The target is a C-type lysozyme inhibitor domain-containing protein from Pseudomonadota.

Target sequence: MIRHAAIFLLVSLCTACGSYKAVRPSAPIPVVAEAETYSVNYEAANGQRITAVYINSNSPMTVELRQGNTVESLKQIQSWAKGVEYSNLSTRWHVQEGFATLTRRGKPIVFTEIIE

Starting nanobody, numbered sequentially along the chain: DVQLVESGGGLVQPGGSLRLSCAASGFTSSLYDMGWFRQAPGKEREFIGAIDPDGNSQYYAVSEKGRFTISRDNSKNTLYLQMNSLRPEDTAVYYCAAGRNDPDEYDDPNEYDYWGQGTLVTVSS

Structure prediction before any mutation:
């Protein structure tokens, strides 16, 4: 039966993909451009929830902050060793490891990443 | 006496664009969140978007496809809605509203204190 032909094709594909995926655990996902969009769920101590949709295919990169039935879009303005900041001149979304700080109308609120 | 007056509605072909204006008077509009809603025949009033008093932060219904842009000019006490790529399902009466809302309440029409009388937009092939 012709299972050797399928294995032969898989071997050809593995030579292209095996060297990139395992090297950088914090690197961008090694996928096509459409997977450059991903979302993270957050919750503040007061029970507010935000789903942040990061759109890395935009130039500059953007985030959509989805809260209930509303969405606000922000542009990346700075990238640091310890985080990324998005803004529209008034709202700021400062992303760090495991949390982000939302500042609206001068009021900062810390949002912790949650699994959901 | 507080007034909100919408203008710029009319008949437009599918794929066209239209800019709505809302002139505010009788209050300092720069102290208020402002928003756009619409109501098609036989449907409930639908949230479109809202904007913070300073005009820097805009909030849109998640269901929007990025065809609408809300803005304001506080020196003219005027709110705007730019509508692009219009479709027959956008046919509705469009309403301007003003209130003092938290951002997570922008889509609730009961949180707005002042309303315009509406302007009709008809998108017809």
């Amino acid at each position: 039966m012709i299972r050797h032909a399928a294995i032969f094709l898989l071997v050809s594909l593995c030579t292209a993909c095996g060297s990139y995926k395992a090297v950088r655990p914090s690197a961008p996902i090694p996928v096509v451009a459409e997977a450059e969009t991903y979302s993270v769920n957050y919750e503040a101590a007061n029970g507010q929830r935000i789903t942040a949709v990061y759109i890395n295919s935009n130039s500059p990169m953007t985030v959509e902050l989805r809260q209930g039935n509303t969405v606000e879009s922000l542009k990346q303005i700075q990238s640091w060793a310890k985080g990324v900041e998005y803004s529209n001149l008034s709202t700021r979304w400062h992303v760090q490891e495991g949390f982000a700080t939302l500042t609206r109308r001068g009021k900062p609120i810390v949002f912790t990443e949650i699994i959901e | 006496d507080v007034q909100l007056v919408e203008s710029g509605g009319g008949l437009v072909q599918p794929g066209g664009s239209l800019r709505l204006s809302c002139a505010a008077s009788g209050f300092t509009s720069s102290l208020y969140d402002m928003g756009w809603f619409r109501q098609a025949p036989g449907k409930e009033r639908e949230f479109i978007g809202a904007i913070d008093p300073d005009g820097n932060s805009q909030y849109y219904a998640v269901s929007e496809k990025g065809r609408f842009t809300i803005s304001r000019d506080n020196s003219k006490n005027t709110l705007y809605l730019q509508m692009n790529s219009l479709r027959p399902e956008d046919t509705a009466v469009y309403y301007c509203a003003a209130g003092r809302n938290d951002p997570d309440e922008y889509d609730d029409p009961n949180e707005y204190d002042y309303w315009g009388q509406g302007t009709l937009v008809t998108v017809s092939s």

All structures and binding outcomes here are computed predictions, and none has been checked by experiment.

## Variant 1: positions 33 and 103

Tyrosine in place of Asp33 in the nanobody's CDR1, together with aspartate in place of Pro103 in CDR3, is disfavored by the calculation. The comparison is with the template, meaning the best design so far, here the starting nanobody. One replacement trades a negative charge for an aromatic ring, and the other adds a charge and frees the backbone. Neither design is placed reliably on the target, so contacts cannot explain the result.

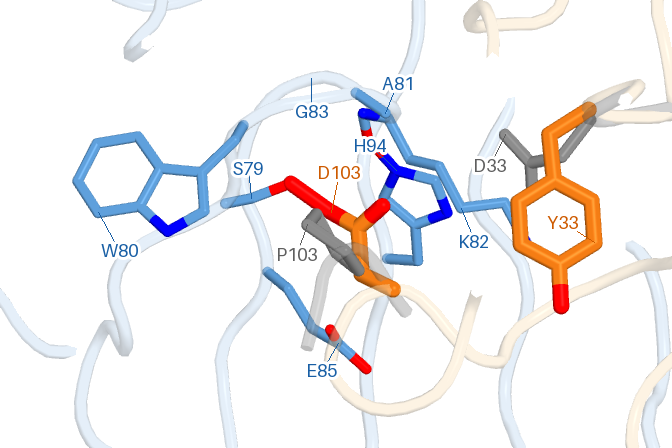
Tyrosine in place of Asp33 and aspartate in place of Pro103, with the template overlaid on the variant's pose, old side chains in gray, new ones in orange and target residues, including Trp80, Lys82 and Glu85, in blue. Each close-up shows one of several predicted models, with close polar atoms joined by dashes; the text goes by what most predictions agree on, which may be fewer bonds.

## Variant 2: position 52

With arginine in place of Asp52 in CDR2, the predicted effect is negative. The replacement reverses the charge and lengthens the side chain, but the binding geometry is uncertain both before and after.

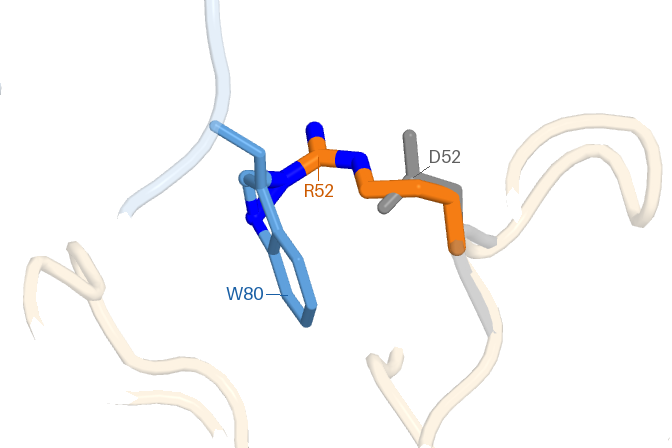
Arginine in place of Asp52 with target Trp80, the template overlaid on the variant's pose.

## Variant 3: position 101

Serine in place of Asn101 makes the nanobody less likely to bind, by the model. This CDR3 position stays polar as an amide gives way to a smaller hydroxyl group. No target partner can be assigned to either residue.

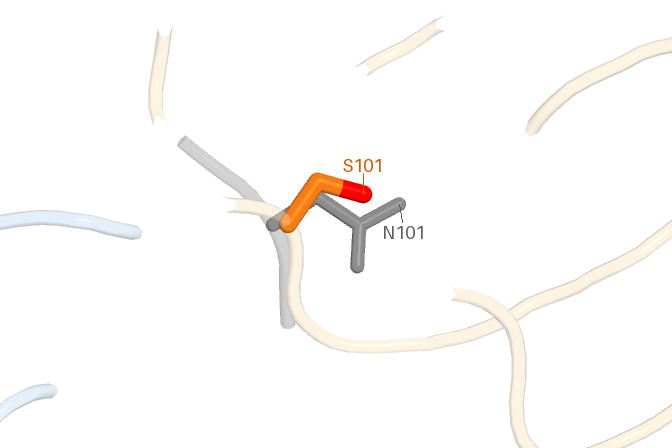
Serine in place of Asn101, with the template overlaid and no target residue close enough to draw.

## Variant 4: positions 57 and 106

The calculation disfavors proline in place of Ser57 in CDR2 combined with phenylalanine in place of Tyr106 in CDR3. Both replacements remove a hydroxyl, and proline also restricts the backbone. Their effects cannot be separated, and no dependable complex emerges.

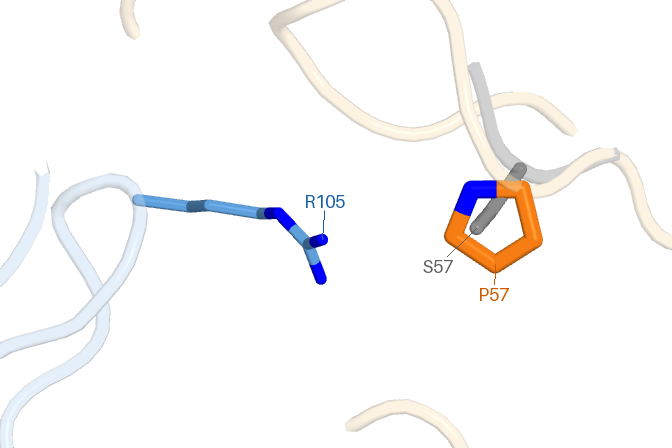
Proline in place of Ser57 with target Arg105, the template overlaid on the variant's pose.

## Variant 5: positions 58 and 59

Tyrosine in place of Gln58 and histidine in place of Tyr59 together have a negative predicted effect. The pair shifts a tyrosine one step along CDR2 and leaves a smaller, more polar ring behind. How either design meets the target remains unresolved.

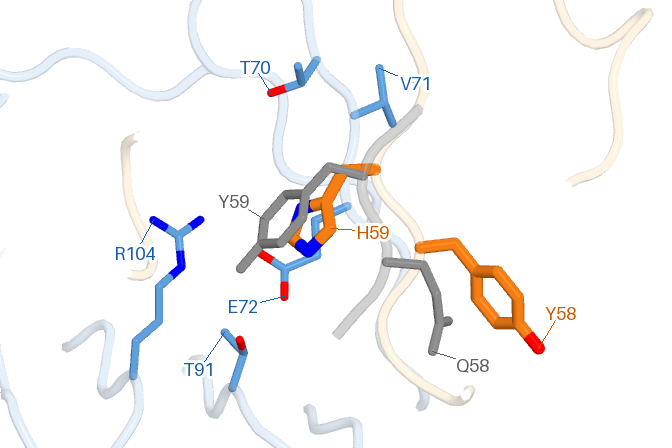
Tyrosine in place of Gln58 and histidine in place of Tyr59, with target residues including Thr70, Glu72 and Arg104.

## Variant 6: position 106

Tryptophan in place of Tyr106 is disfavored by the calculation. The larger ring offers CDR3 more surface for packing, yet the nanobody still finds no well-defined position on the target.

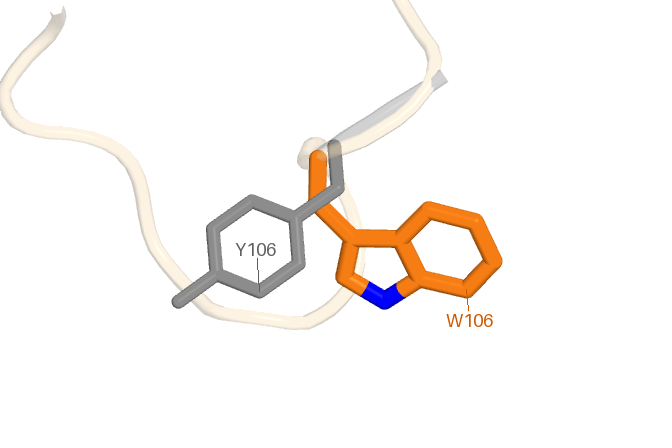
Tryptophan in place of Tyr106, with the template overlaid and no target residue within drawing range.

## Variant 7: positions 106 and 107

A variant with leucine in place of Tyr106 and arginine in place of Asp107 is less likely to bind, by the model. CDR3 loses an aromatic ring and has one charge reversed. The modeled complexes are too uncertain to suggest a cause.

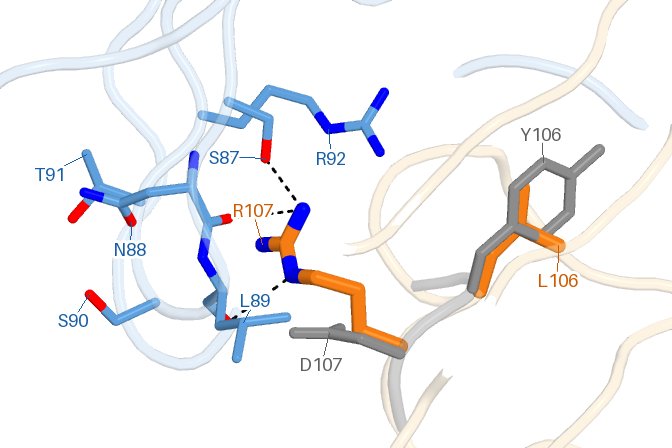
Leucine in place of Tyr106 and arginine in place of Asp107, with the template overlaid and target residues Ser87 through Arg92.

## Variant 8: positions 52 and 106

For glutamate in place of Asp52 with aspartate in place of Tyr106, the predicted effect is negative. The first extends a CDR2 acid by one methylene, and the second adds charge to an already acidic CDR3. There are no trustworthy contacts to compare.

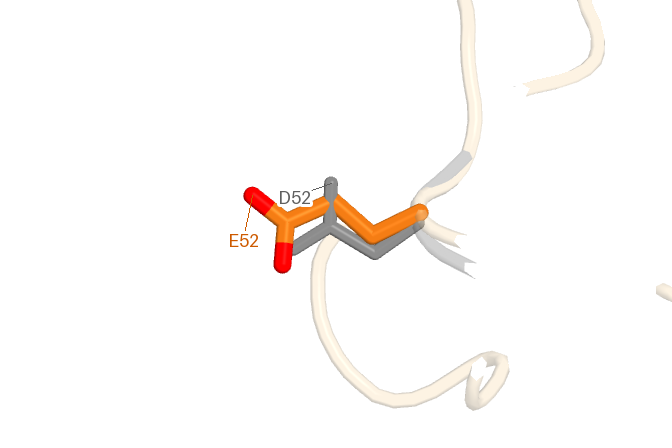
Glutamate in place of Asp52, with the template overlaid and no target residue near enough to show.

## Variant 9: position 57

The calculation disfavors glutamine in place of Ser57. This CDR2 side chain can still form hydrogen bonds but is longer and more flexible. The nanobody's placement stays unsettled, leaving the reason open.

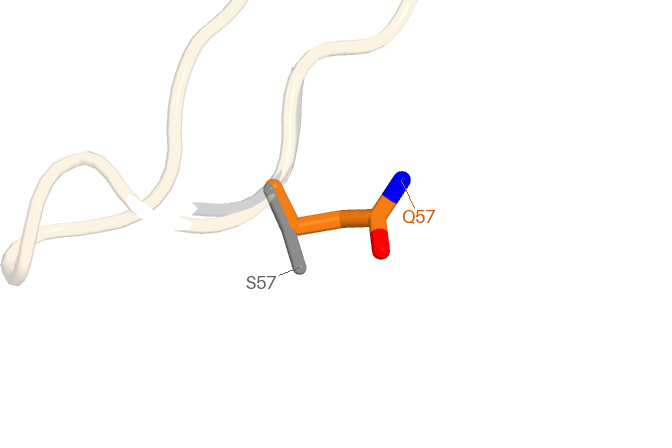
Glutamine in place of Ser57, with the template overlaid and no target residue close enough to draw.

## Variant 10: positions 53 and 99

Alanine in place of Pro53 in CDR2 and serine in place of Gly99 in CDR3 leave the nanobody less likely to bind, by the model. Such replacements tend to loosen the first loop and stiffen the second. No reliable interface appears, and the starting nanobody remains the template.

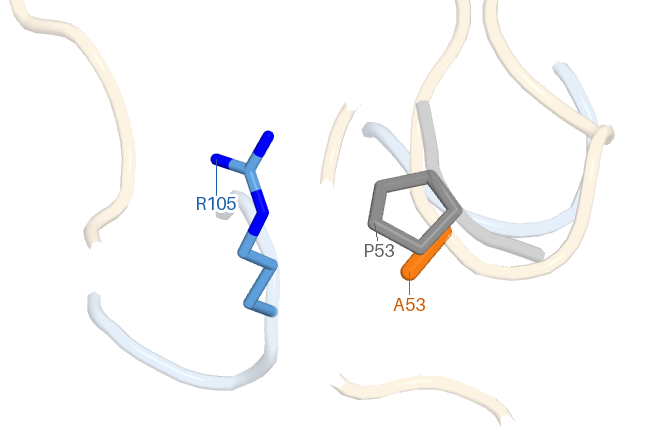
Alanine in place of Pro53, with target Arg105.

## Variant 11: positions 99 and 107

Serine in place of Gly99, now paired with serine in place of Asp107, is favored by the calculation. With these two CDR3 replacements, the nanobody takes up a defined position on the target for the first time. Its Ser99 makes no persistent contact, and its Ser107 only grazes target Asn69 and Thr70, so direct contacts explain little.

An effect on loop shape or charge is plausible, but neither replacement is tested alone, and Ser99 also appears in the disfavored variant 10. Both serines are carried into the new template.

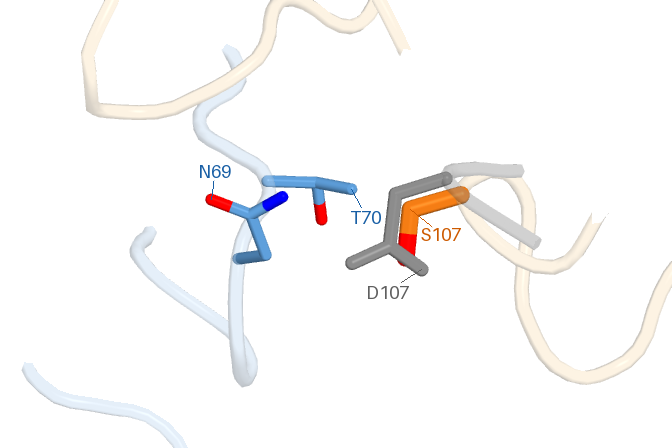
Serine in place of Asp107, with target Asn69 and Thr70.

## Variant 12: positions 103 and 106

With valine in place of Pro103 and tryptophan in place of Tyr106, both in CDR3, the predicted effect is positive. Pro103 has no lasting contact, whereas Val103 forms a backbone hydrogen bond with target Arg105. Tyr106 hydrogen-bonds to that arginine in the template, while Trp106 instead rests against target Thr70 and Arg104. In CDR2, Asn56 gains a hydrogen bond to target Ser90.

Removing proline may let the backbone adjust, and a broad indole suits the nonpolar parts of threonine and arginine. However, the same tryptophan is disfavored in variant 6, so any benefit from it presumably depends on the surrounding loop. This variant becomes the template.

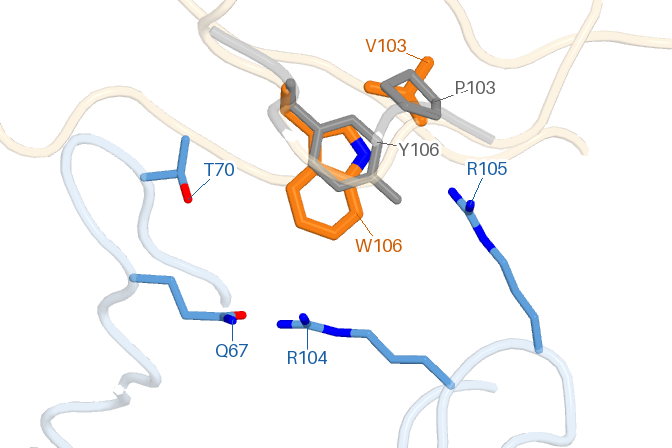
Valine in place of Pro103 and tryptophan in place of Tyr106, with target Gln67, Thr70, Arg104 and Arg105.

## Variant 13: position 59

Phenylalanine in place of Tyr59 in CDR2 makes the nanobody far more likely to bind, by the model. Tyrosine lies against target Glu72, while phenylalanine covers both Glu72 and Thr70 on the same strand. Nearby, the nanobody's Asp52 gives up a salt bridge with target Arg105 and gains a hydrogen bond to target Ser90, as its Asp54 loses one to that serine.

Only a hydroxyl is removed, so the large gain belongs to this replacement. The less polar ring may settle against the strand without the cost of stripping water from a hydroxyl, and the rearranged polar contacts may also contribute. Phe59 joins the template.

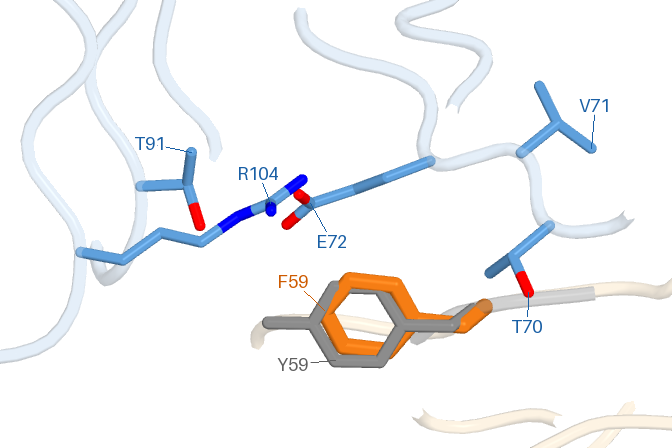
Phenylalanine in place of Tyr59, with target Thr70, Val71, Glu72, Thr91 and Arg104.

## Variant 14: positions 58 and 107

Lysine in place of Gln58 in CDR2, with aspartate in place of Ser107 in CDR3, has an essentially neutral predicted effect. Like glutamine, lysine only brushes target Val71, Glu72 and Ser73, and it forms no salt bridge with the glutamate. Asp107 contacts target Thr70 more fully than serine does, and the nanobody's Phe59 gains packing against target Arg104.

These added contacts bring no net benefit. Since Asp107 is the starting residue, serine may be dispensable there by this stage, although the two replacements could offset each other. The template is unchanged.

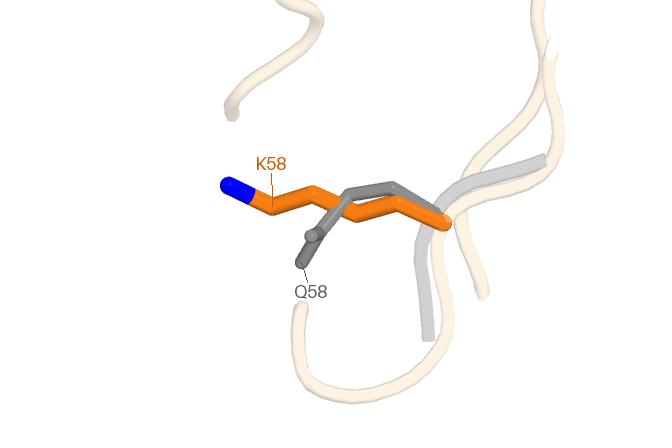
Lysine in place of Gln58, with no target residue close enough to draw.

## Variant 15: position 33

Tryptophan in place of Asp33 in CDR1 is strongly disfavored by the calculation. In the template, Asp33 forms a salt bridge with target Arg105, whereas the variant can no longer be placed reliably at all. Loss of the charge pair, the bulk of the indole or both are likely causes. The template keeps Asp33.

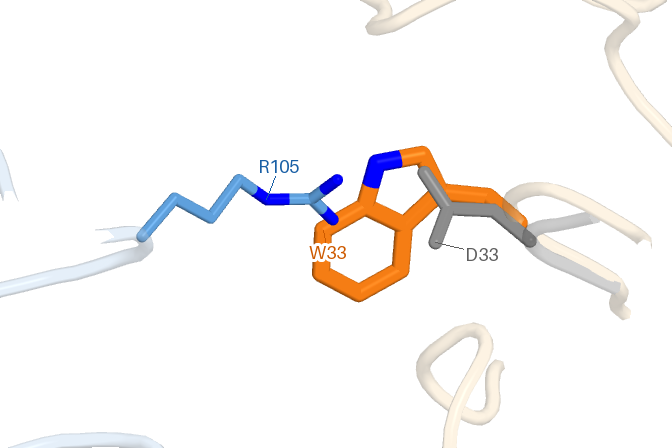
Tryptophan in place of Asp33 with target Arg105, the variant overlaid on the template's pose.

## Final design and target preferences

The best design is variant 13, which has a confidently modeled interface and is far more likely to bind than the starting nanobody, by the model. It carries the replacements Phe59, Ser99, Val103, Trp106 and Ser107.

Final sequence: DVQLVESGGGLVQPGGSLRLSCAASGFTSSLYDMGWFRQAPGKEREFIGAIDPDGNSQFYAVSEKGRFTISRDNSKNTLYLQMNSLRPEDTAVYYCAASRNDVDEWSDPNEYDYWGQGTLVTVSS

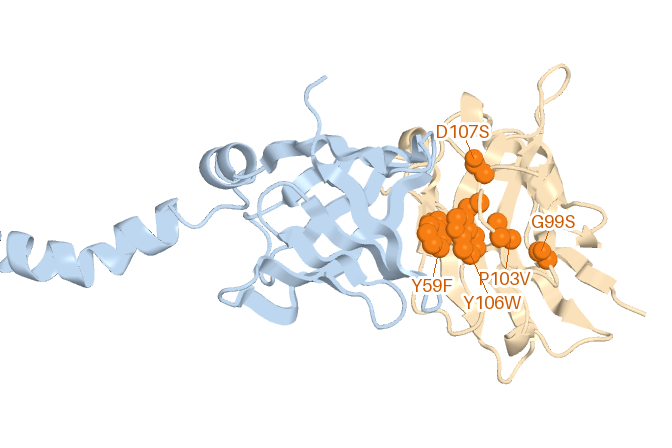
The whole final complex, with the target in pale blue, the nanobody in pale orange and side chains that differ from the start as orange spheres.

The predictions favor a binder that surrounds target Arg105 with acidic and aromatic side chains. The nanobody's Asp33 and Asp102 form salt bridges with it, and in the final complex Trp106 packs against it too.

They also favor short polar side chains in CDR2. There, Asp52 and Asn56 hydrogen-bond to target Ser90, and Asn56 adds a backbone hydrogen bond to target Asn88 and packing on Leu89. The nanobody's Ser57 hydrogen-bonds to target Glu72, Asn88 and Thr91.

Over target Thr70 and Glu72, the preferred residue at position 59 is a nonpolar aromatic, the clearest single predicted gain. Next to it, framework residues Tyr60 and Val62 pair their backbones with target Val71 and Asn69, respectively, and Val62 also packs on target Asn69 and Thr70.

The calculation argues most strongly against tryptophan at position 33 and the tyrosine hydroxyl at 59. Arginine at 52 and glutamine at 57 are also disfavored, though they are tested only in the poorly placed starting design. The CDR3 replacements are favored as pairs, Ser99 with Ser107 and Val103 with Trp106, and their individual contributions remain unresolved.